# Exploring a nanobody interface with a DUF3168 protein

The starting design is a 119-residue nanobody that sits across strands and loops of a DUF3168 domain-containing protein from Microbacterium. All structures and binding outcomes here are computed rather than measured, and they may be mistaken.

Target sequence: MTSWLTDERQEVADLLTEAGFSGTVHVPSVPLPPLAMVLPGSPYLDEGELFGERAMRLDIWVVAGQGDTPSLADGLDEQIAGIVQTLEGDGITVESVAQPITWKPANGSENLVSIISVRLLVRPPALTT

Starting nanobody: QVQLVESGGGLVQPGGSLRLSCAASGSISGIALMGWYRQAPGEQRESVASMYRSGITDYADSVKGRFTISRDNAKNTVALQMNSLKPEDTAVYYCHAIKEDDGPYRNYWGQGTQVTVSS

This is the structural model for those sequences.
């Protein structure tokens, strides 16, 4: 059983995967770029705009894949552009796209990442009784 | 700007335990990840364990099951409990953070603490 919070993040990860970007709600043991890790943001939940809504924030760690581009940085730019378009096309607000930084997973090679901070409106599930 | 200060290193026999602690001070908002790297003489620095802001953890396979990273949010500290220590764990251990500073994220490092596993 997963919490409704994880389910909401999984929907975003699935959206990215369906758009051609490998989305996951985990930090994989051995990350295989290109990859988008959809992690909780800060604050994770906040006030919503309408009754019954909450604002959810996510940190999307976009791990560079070069693909057919001349460099990892160029590959990352293509990922970022496509991810931003996909998210905004689904009504998710992109609050920031961080400047790329080096990052090294515990098992794998050092890579470039960009952290994309997003905000989306969610409806917590109704109580049972 | 954040400062990272490690403590808890020392000499221990194989099979022993140590607990490292890292305190973050200064501007601590915007920390996305804290963790531990290590570097043995003549080797490259390697990631050992990391904890993301959310509490998600990532461990090197060589330490999984033996090391546990934990966080005390009230004290802005991260700790590494190291059990079943082996001579191969001998290294300088560095506290590490990825933190946002007025836009860009940056990597921050502590000064390191020596861990020696020897009979």
């Amino acid at each position: 059983m997963t919490s409704w919070l994880t389910d909401e993040r999984q929907e975003v990860a699935d959206l990215l995967t369906e758009a051609g970007f490998s989305g996951t709600v985990h930090v994989p043991s051995v990350p295989l770029p290109p990859l988008a890790m959809v992690l909780p943001g800060s604050p994770y939940l906040d006030e919503g705009e309408l009754f019954g809504e909450r604002a959810m924030r996510l940190d999307i760690w976009v791990v560079a894949g070069q693909g057919d581009t001349p460099s990892l940085a160029d590959g990352l730019d293509e990922q970022i552009a496509g991810i931003v378009q996909t998210l905004e096309g689904d009504g998710i607000t992109v609050e920031s796209v961080a400047q790329p930084i080096t990052w090294k997973p515990a098992n794998g090679s050092e890579n470039l990442v960009s952290i994309i901070s997003v905000r989306l409106l969610v409806r917590p599930p109704a109580l049972t009784t | 700007q954040v400062q990272l200060v490690e403590s808890g290193g020392g000499l221990v026999q194989p099979g022993g335990s140590l607990r490292l602690s890292c305190a973050a001070s200064g501007s601590i908002s915007g920390i996305a990840l804290m963790g531990w790297y290590r570097q043995a003489p003549g080797e490259q620095r390697e990631s050992v364990a990391s904890m993301y802001r959310s509490g998600i953890t990532d461990y090197a396979d060589s330490v999984k099951g033996r090391f546990t990273i934990s966080r005390d949010n009230a004290k802005n500290t991260v700790a590494l409990q190291m059990n079943s220590l082996k001579p191969e764990d001998t290294a300088v251990y560095y506290c590490h953070a990825i933190k946002e500073d007025d836009g860009p994220y940056r990597n921050y490092w502590g000064q390191g603490t020596q861990v020696t596993v020897s009979s």

Numbering runs sequentially along each chain, without an antibody scheme. The binder's Ala32 and Leu33 (CDR1), Tyr52 (CDR2) and Ile98 (CDR3) gather around target Trp61. Binder Arg53 forms a salt bridge with target Asp59, while binder Asp58, Tyr59 and Asp61 meet the target loop containing Ala106 and Asn107. CDR3 also lies along target residues 98 to 102.

## Step 1: Y52M/Y59W

Does Y52M/Y59W bind more poorly than the starting design? Yes, predicted binding is far weaker, so the start remains the running best.

In CDR2, Tyr52 rests against target Val27, Leu39 and Trp61 and hydrogen-bonds to Trp103, while the backbone of binder Tyr59 bonds to target Asn107. Methionine has neither ring nor hydroxyl, a plausible cost, but the variant has no reliable pose and the two substitutions cannot be separated.

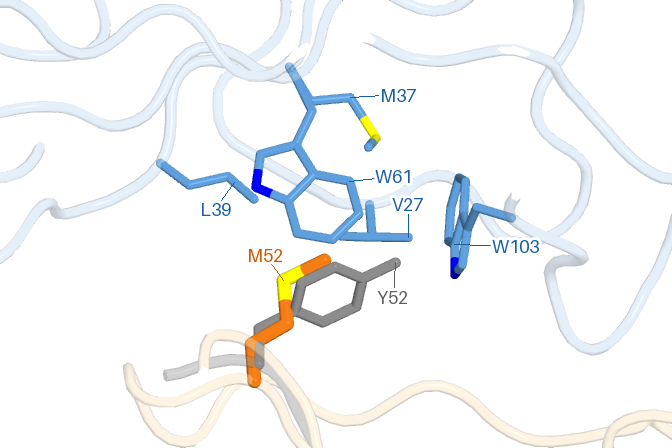
Y52M with target Val27, Leu39, Trp61 and Trp103, showing the old side chain in gray, the new in orange and target residues in blue. In every panel, a dashed line is a polar contact in that particular model; the text goes by what most predictions agree on, which may be fewer bonds.

## Step 2: N107S

Would N107S outcompete the running best? No, it is predicted to lose.

The binder's Asn107, in CDR3, lies against target Ile101 and hydrogen-bonds to Thr102, including its backbone. Serine only grazes those residues, probably because it is too short to reach.

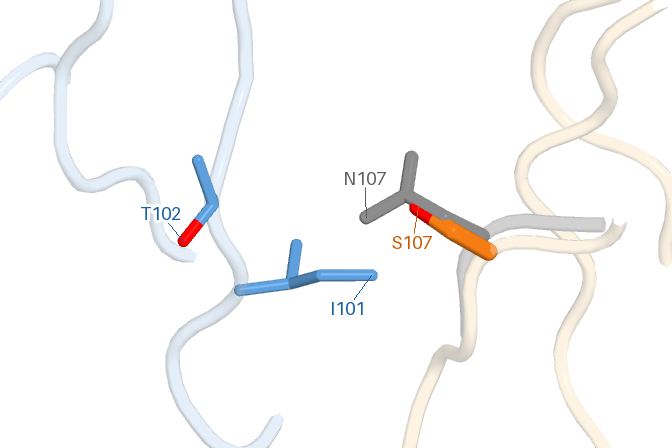
N107S beside target Ile101 and Thr102.

## Step 3: S54L/D58Y

Does S54L/D58Y weaken or strengthen binding? It greatly weakens predicted binding.

In CDR2, Leu54 keeps serine's contact with target Pro40 and adds Tyr44. Binder Asp58 touches target Val27 and hydrogen-bonds to the Ala106 backbone; tyrosine spreads over Val27, Pro28, Ser29 and Ala106, bonding to the Ser29 backbone instead. Other contacts appear, but binder Ile56 leaves target Val27 and binder Tyr59 loses its bond to target Asn107. The added bulk may shift the binder into a poorer fit.

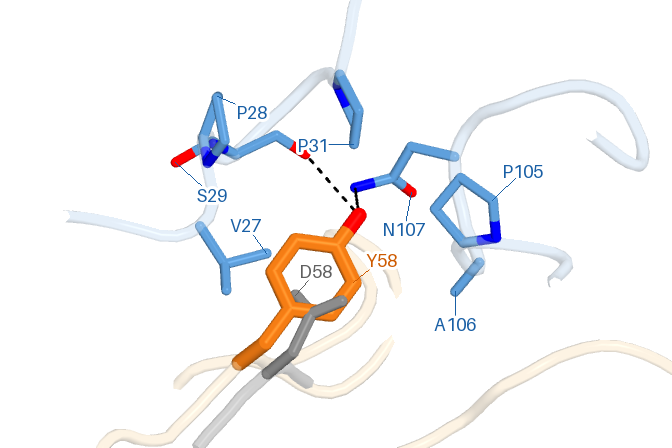
D58Y among target Val27, Pro28, Ser29 and Ala106.

## Step 4: R106T

How does R106T alter recognition of the target? Predicted recognition worsens, so arginine stays.

At this CDR3 position, both arginine and threonine merely brush target Ile101. The contacts do not explain the loss.

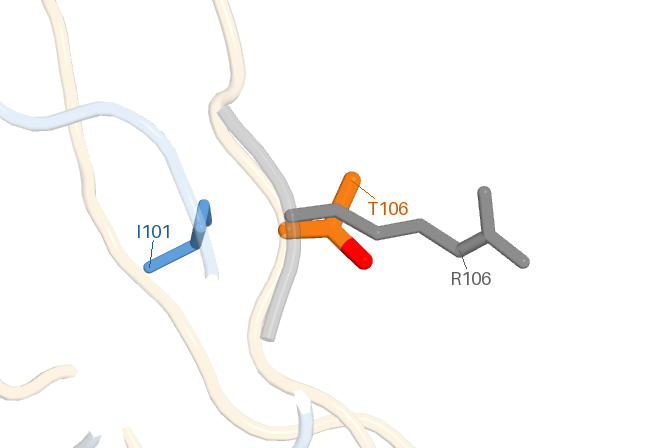
R106T near target Ile101.

## Step 5: A32G

What does A32G do to the strength of the complex? It is predicted to weaken it severely.

Binder Ala32 sets its methyl group against target Trp61. Glycine removes that group and may loosen CDR1, though the variant cannot be placed with enough confidence to check either explanation.

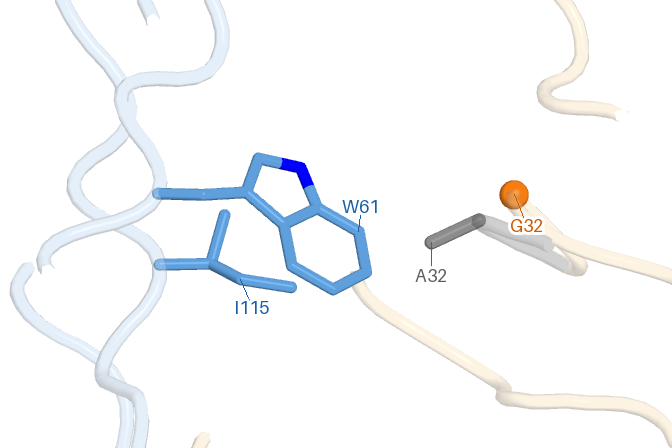
A32G laid onto the earlier design's pose, with target Trp61 and Ile115.

## Step 6: Y52Q/D58N

Is Y52Q/D58N a poorer binder than the running best? Yes, it is predicted to be far poorer.

No dependable pose emerges. Glutamine removes the binder's aromatic ring from target Val27, Leu39 and Trp61, and asparagine neutralises the binder residue that bonds to target Ala106. Either could be responsible.

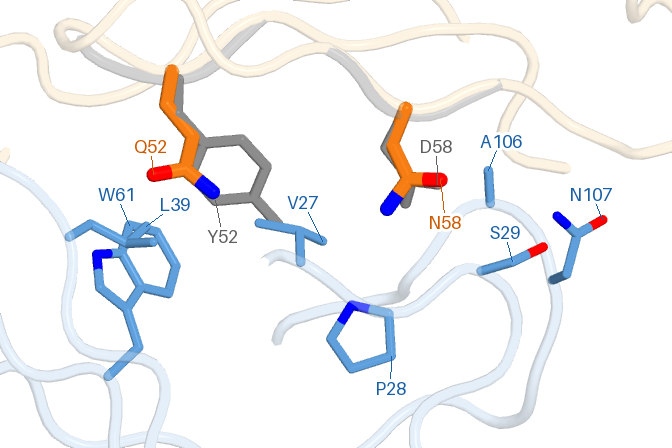
Y52Q/D58N laid onto the earlier design's pose, with target Val27, Leu39, Trp61 and Ala106.

## Step 7: P104V/N107H

Would P104V/N107H win a competition with the running best? Yes, it is predicted to, and it becomes the new running best.

Binder His107 preserves asparagine's contact with target Ile101 and its hydrogen bonds to Thr102. Binder Val104 hardly reaches target Gln99, where proline rests, and binder Ile98 slips off target Trp61. These contacts do not explain the gain. Replacing proline may let CDR3 relax, or histidine's ring may fit better, but neither is tested alone.

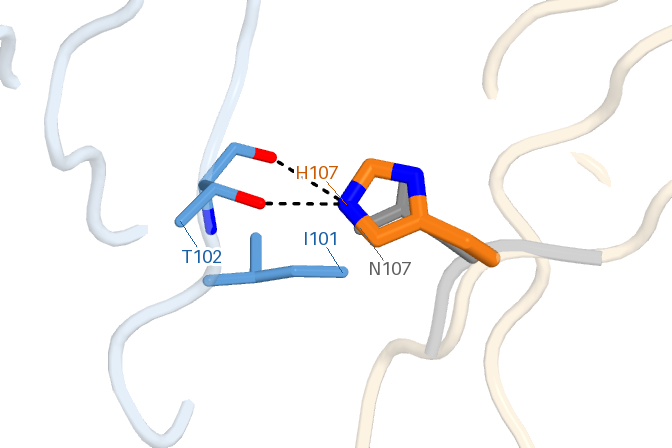
N107H beside target Ile101 and Thr102.

## Step 8: A32Y/I98Q

Is binding weaker or stronger with A32Y/I98Q? The prediction is much weaker binding.

In the running best, Ala32 touches target Trp61, and binder Ile98 skims target Ile101, Thr102 and Trp103. The variant has no trustworthy pose. Tyrosine may crowd a space suited to alanine, or polar glutamine may suit its largely nonpolar surroundings poorly.

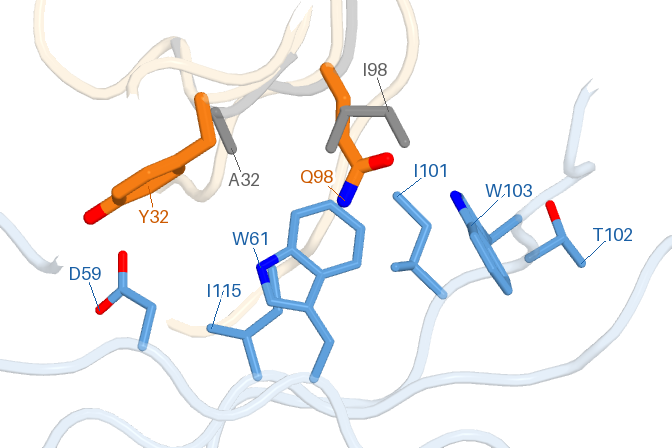
A32Y/I98Q laid onto the earlier design's pose, with target Trp61, Ile101, Thr102 and Trp103.

## Step 9: D58V

How does D58V change the way the binder recognises its target? Modelled recognition becomes far worse.

Binder Asp58 sits against target Ala106 and hydrogen-bonds to its backbone. Valine's side chain cannot make that bond. Although the variant's pose is uncertain, this lone substitution suggests that aspartate's polar group matters.

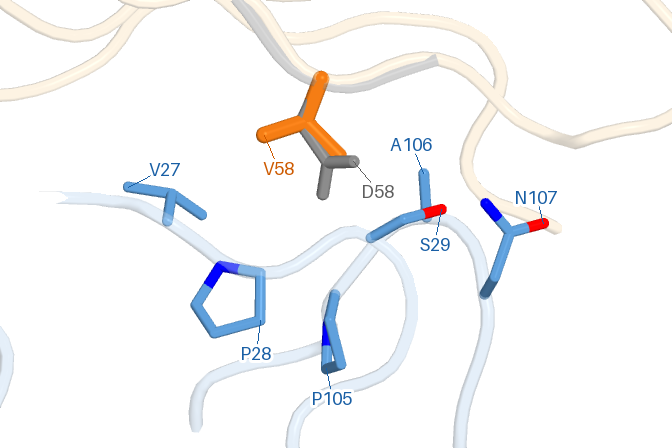
D58V laid onto the earlier design's pose, with target Val27, Pro105, Ala106 and Asn107.

## Step 10: I98L/R106F

What effect does I98L/R106F have on the strength of the complex? Nothing notable is predicted, and neither substitution is kept.

In CDR3, Leu98 settles against target Trp61 and Ile101, replacing isoleucine's glancing contacts. Binder Phe106, like arginine, scarcely meets target Ile101. The closer packing brings no net benefit in this pair.

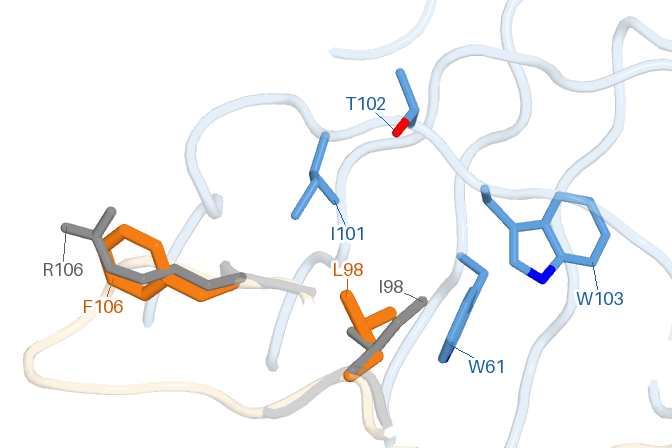
I98L/R106F with target Trp61, Ile101, Thr102 and Trp103.

## Step 11: S54L

Does S54L alone bind more poorly than the running best? No, it is predicted to bind more strongly, and it joins P104V/N107H in the running best.

Binder Ser54 touches target Pro40, whereas leucine covers both Pro40 and Tyr44, plausibly burying more nonpolar surface. Its neighbours gain too: binder Arg53 now meets target Pro40 and Gly41, and binder Ile56 reaches Pro40. This points to D58Y as the likely problem in step 3, although CDR3 differs between the two steps.

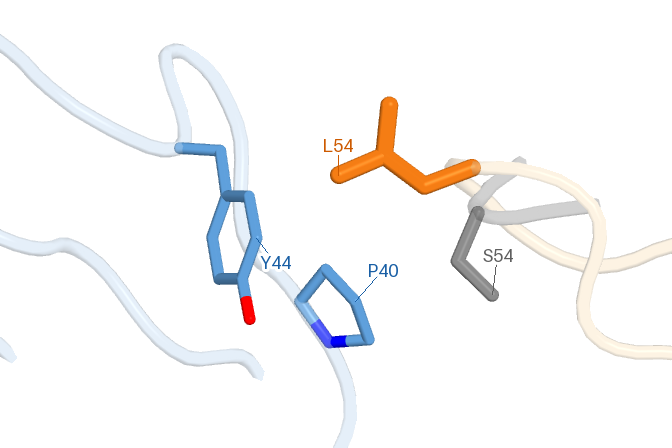
S54L beside target Pro40 and Tyr44.

## Step 12: Y59E

Would Y59E outcompete the running best? Plausibly not; the predictions are evenly matched, so tyrosine stays.

Binder residue 59 bonds to target Asn107 through its backbone, which glutamate also supplies. A hydrogen bond between binder Lys64 and target Ser29 disappears without evident cost.

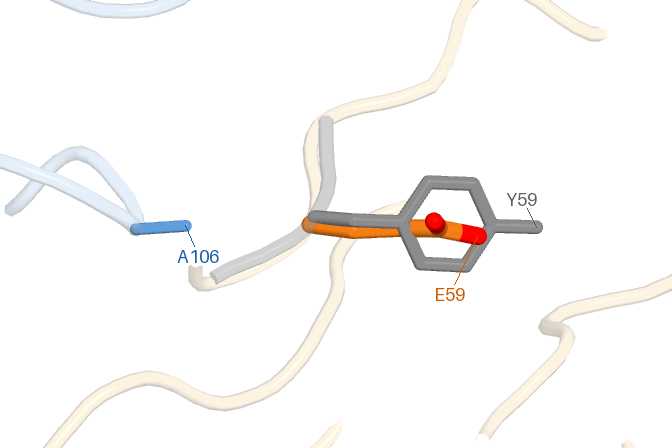
Y59E near target Ala106.

## Step 13: D58E/H107Y

Does D58E/H107Y strengthen or weaken binding? It weakens computed binding sharply.

Binder Glu58 keeps aspartate's contact with target Val27 and its bond to the Ala106 backbone, and adds packing against Pro105 and Ala106. Binder Tyr107 bonds to the backbones of target Thr102 and Trp103, but gives up histidine's Ile101 contact and its other bond to Thr102. Binder Ile98, back against target Trp61 in the running best, loses that contact. Either larger side chain may strain the fit.

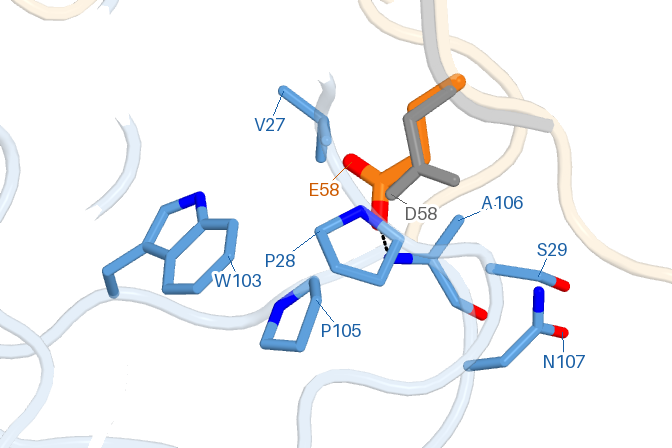
D58E among target Val27, Pro105, Ala106 and Asn107.

## Step 14: Y59V

How does Y59V affect recognition? Predicted recognition is essentially unchanged, and the running best stands.

Valine keeps the backbone bond to target Asn107, while binder Lys64 again loses target Ser29. Aromatic, acidic and branched residues fare alike here, suggesting that the backbone does the work.

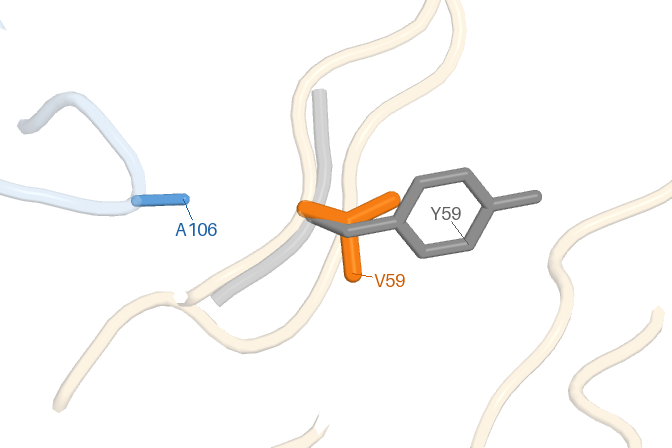
Y59V near target Ala106.

## Step 15: Y105V

What does Y105V do to the strength of the complex? It greatly weakens the modelled complex and is dropped.

Tyr105 in CDR3 spans target Ala98, Ile101 and Ile115. Valine keeps the first two but misses Ile115. New backbone hydrogen bonds from binder Val105 and Gly103 to target Gln99 apparently cannot replace the ring's reach.

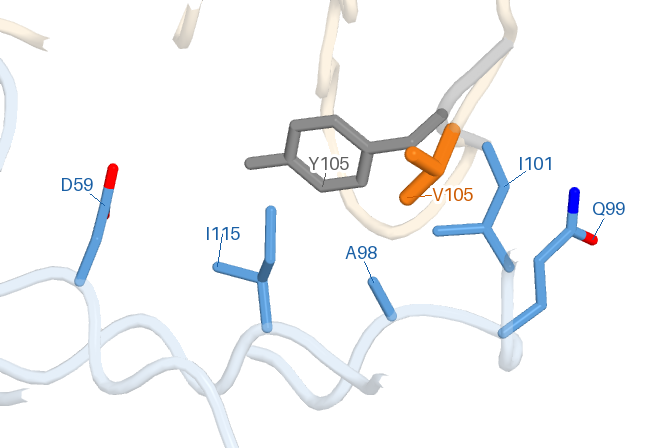
Y105V with target Ala98, Gln99, Ile101 and Ile115.

## S54L/P104V/N107H and what the target wants

The best design overall carries S54L/P104V/N107H. Its predicted binding is far better than the start's, and its interface is modelled with confidence.

Final nanobody: QVQLVESGGGLVQPGGSLRLSCAASGSISGIALMGWYRQAPGEQRESVASMYRLGITDYADSVKGRFTISRDNAKNTVALQMNSLKPEDTAVYYCHAIKEDDGVYRHYWGQGTQVTVSS

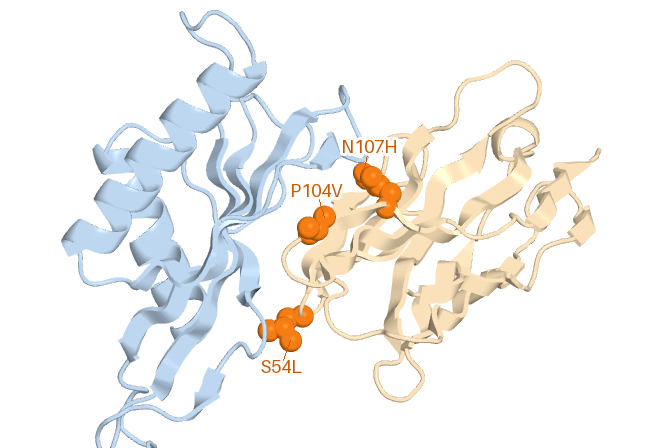
The whole final complex, with the target pale blue, the binder pale orange and the S54L/P104V/N107H side chains as orange spheres.

The predictions favor nonpolar coverage of the target's strands and their edges: binder Tyr52, Leu33 and Ile98 around target Trp61, a large ring at binder 105 reaching target Ile115, and leucine at binder 54 against target Pro40 and Tyr44. They also favor a small alanine at binder 32. The case for Tyr52 rests on its contacts and on paired substitutions only.

Among polar contacts, the favored design keeps binder Asp58 bonded to the target's Ala106 backbone, along with the untested salt bridge from binder Arg53 to target Asp59. Binder 107 appears to need a side chain that both touches target Ile101 and bonds to Thr102, as asparagine and histidine do. Histidine paired with binder Val104 fares best. Binder 59 tolerates quite different side chains.

The predictions argue against trimming binder residues to Gly32, Val105 or Ser107, and against Val58 or Thr106. Tyr32, Tyr107 and the other replacements of binder Asp58 also warrant caution, though each appears only in a pair. Additional contacts alone do not ensure stronger predicted binding.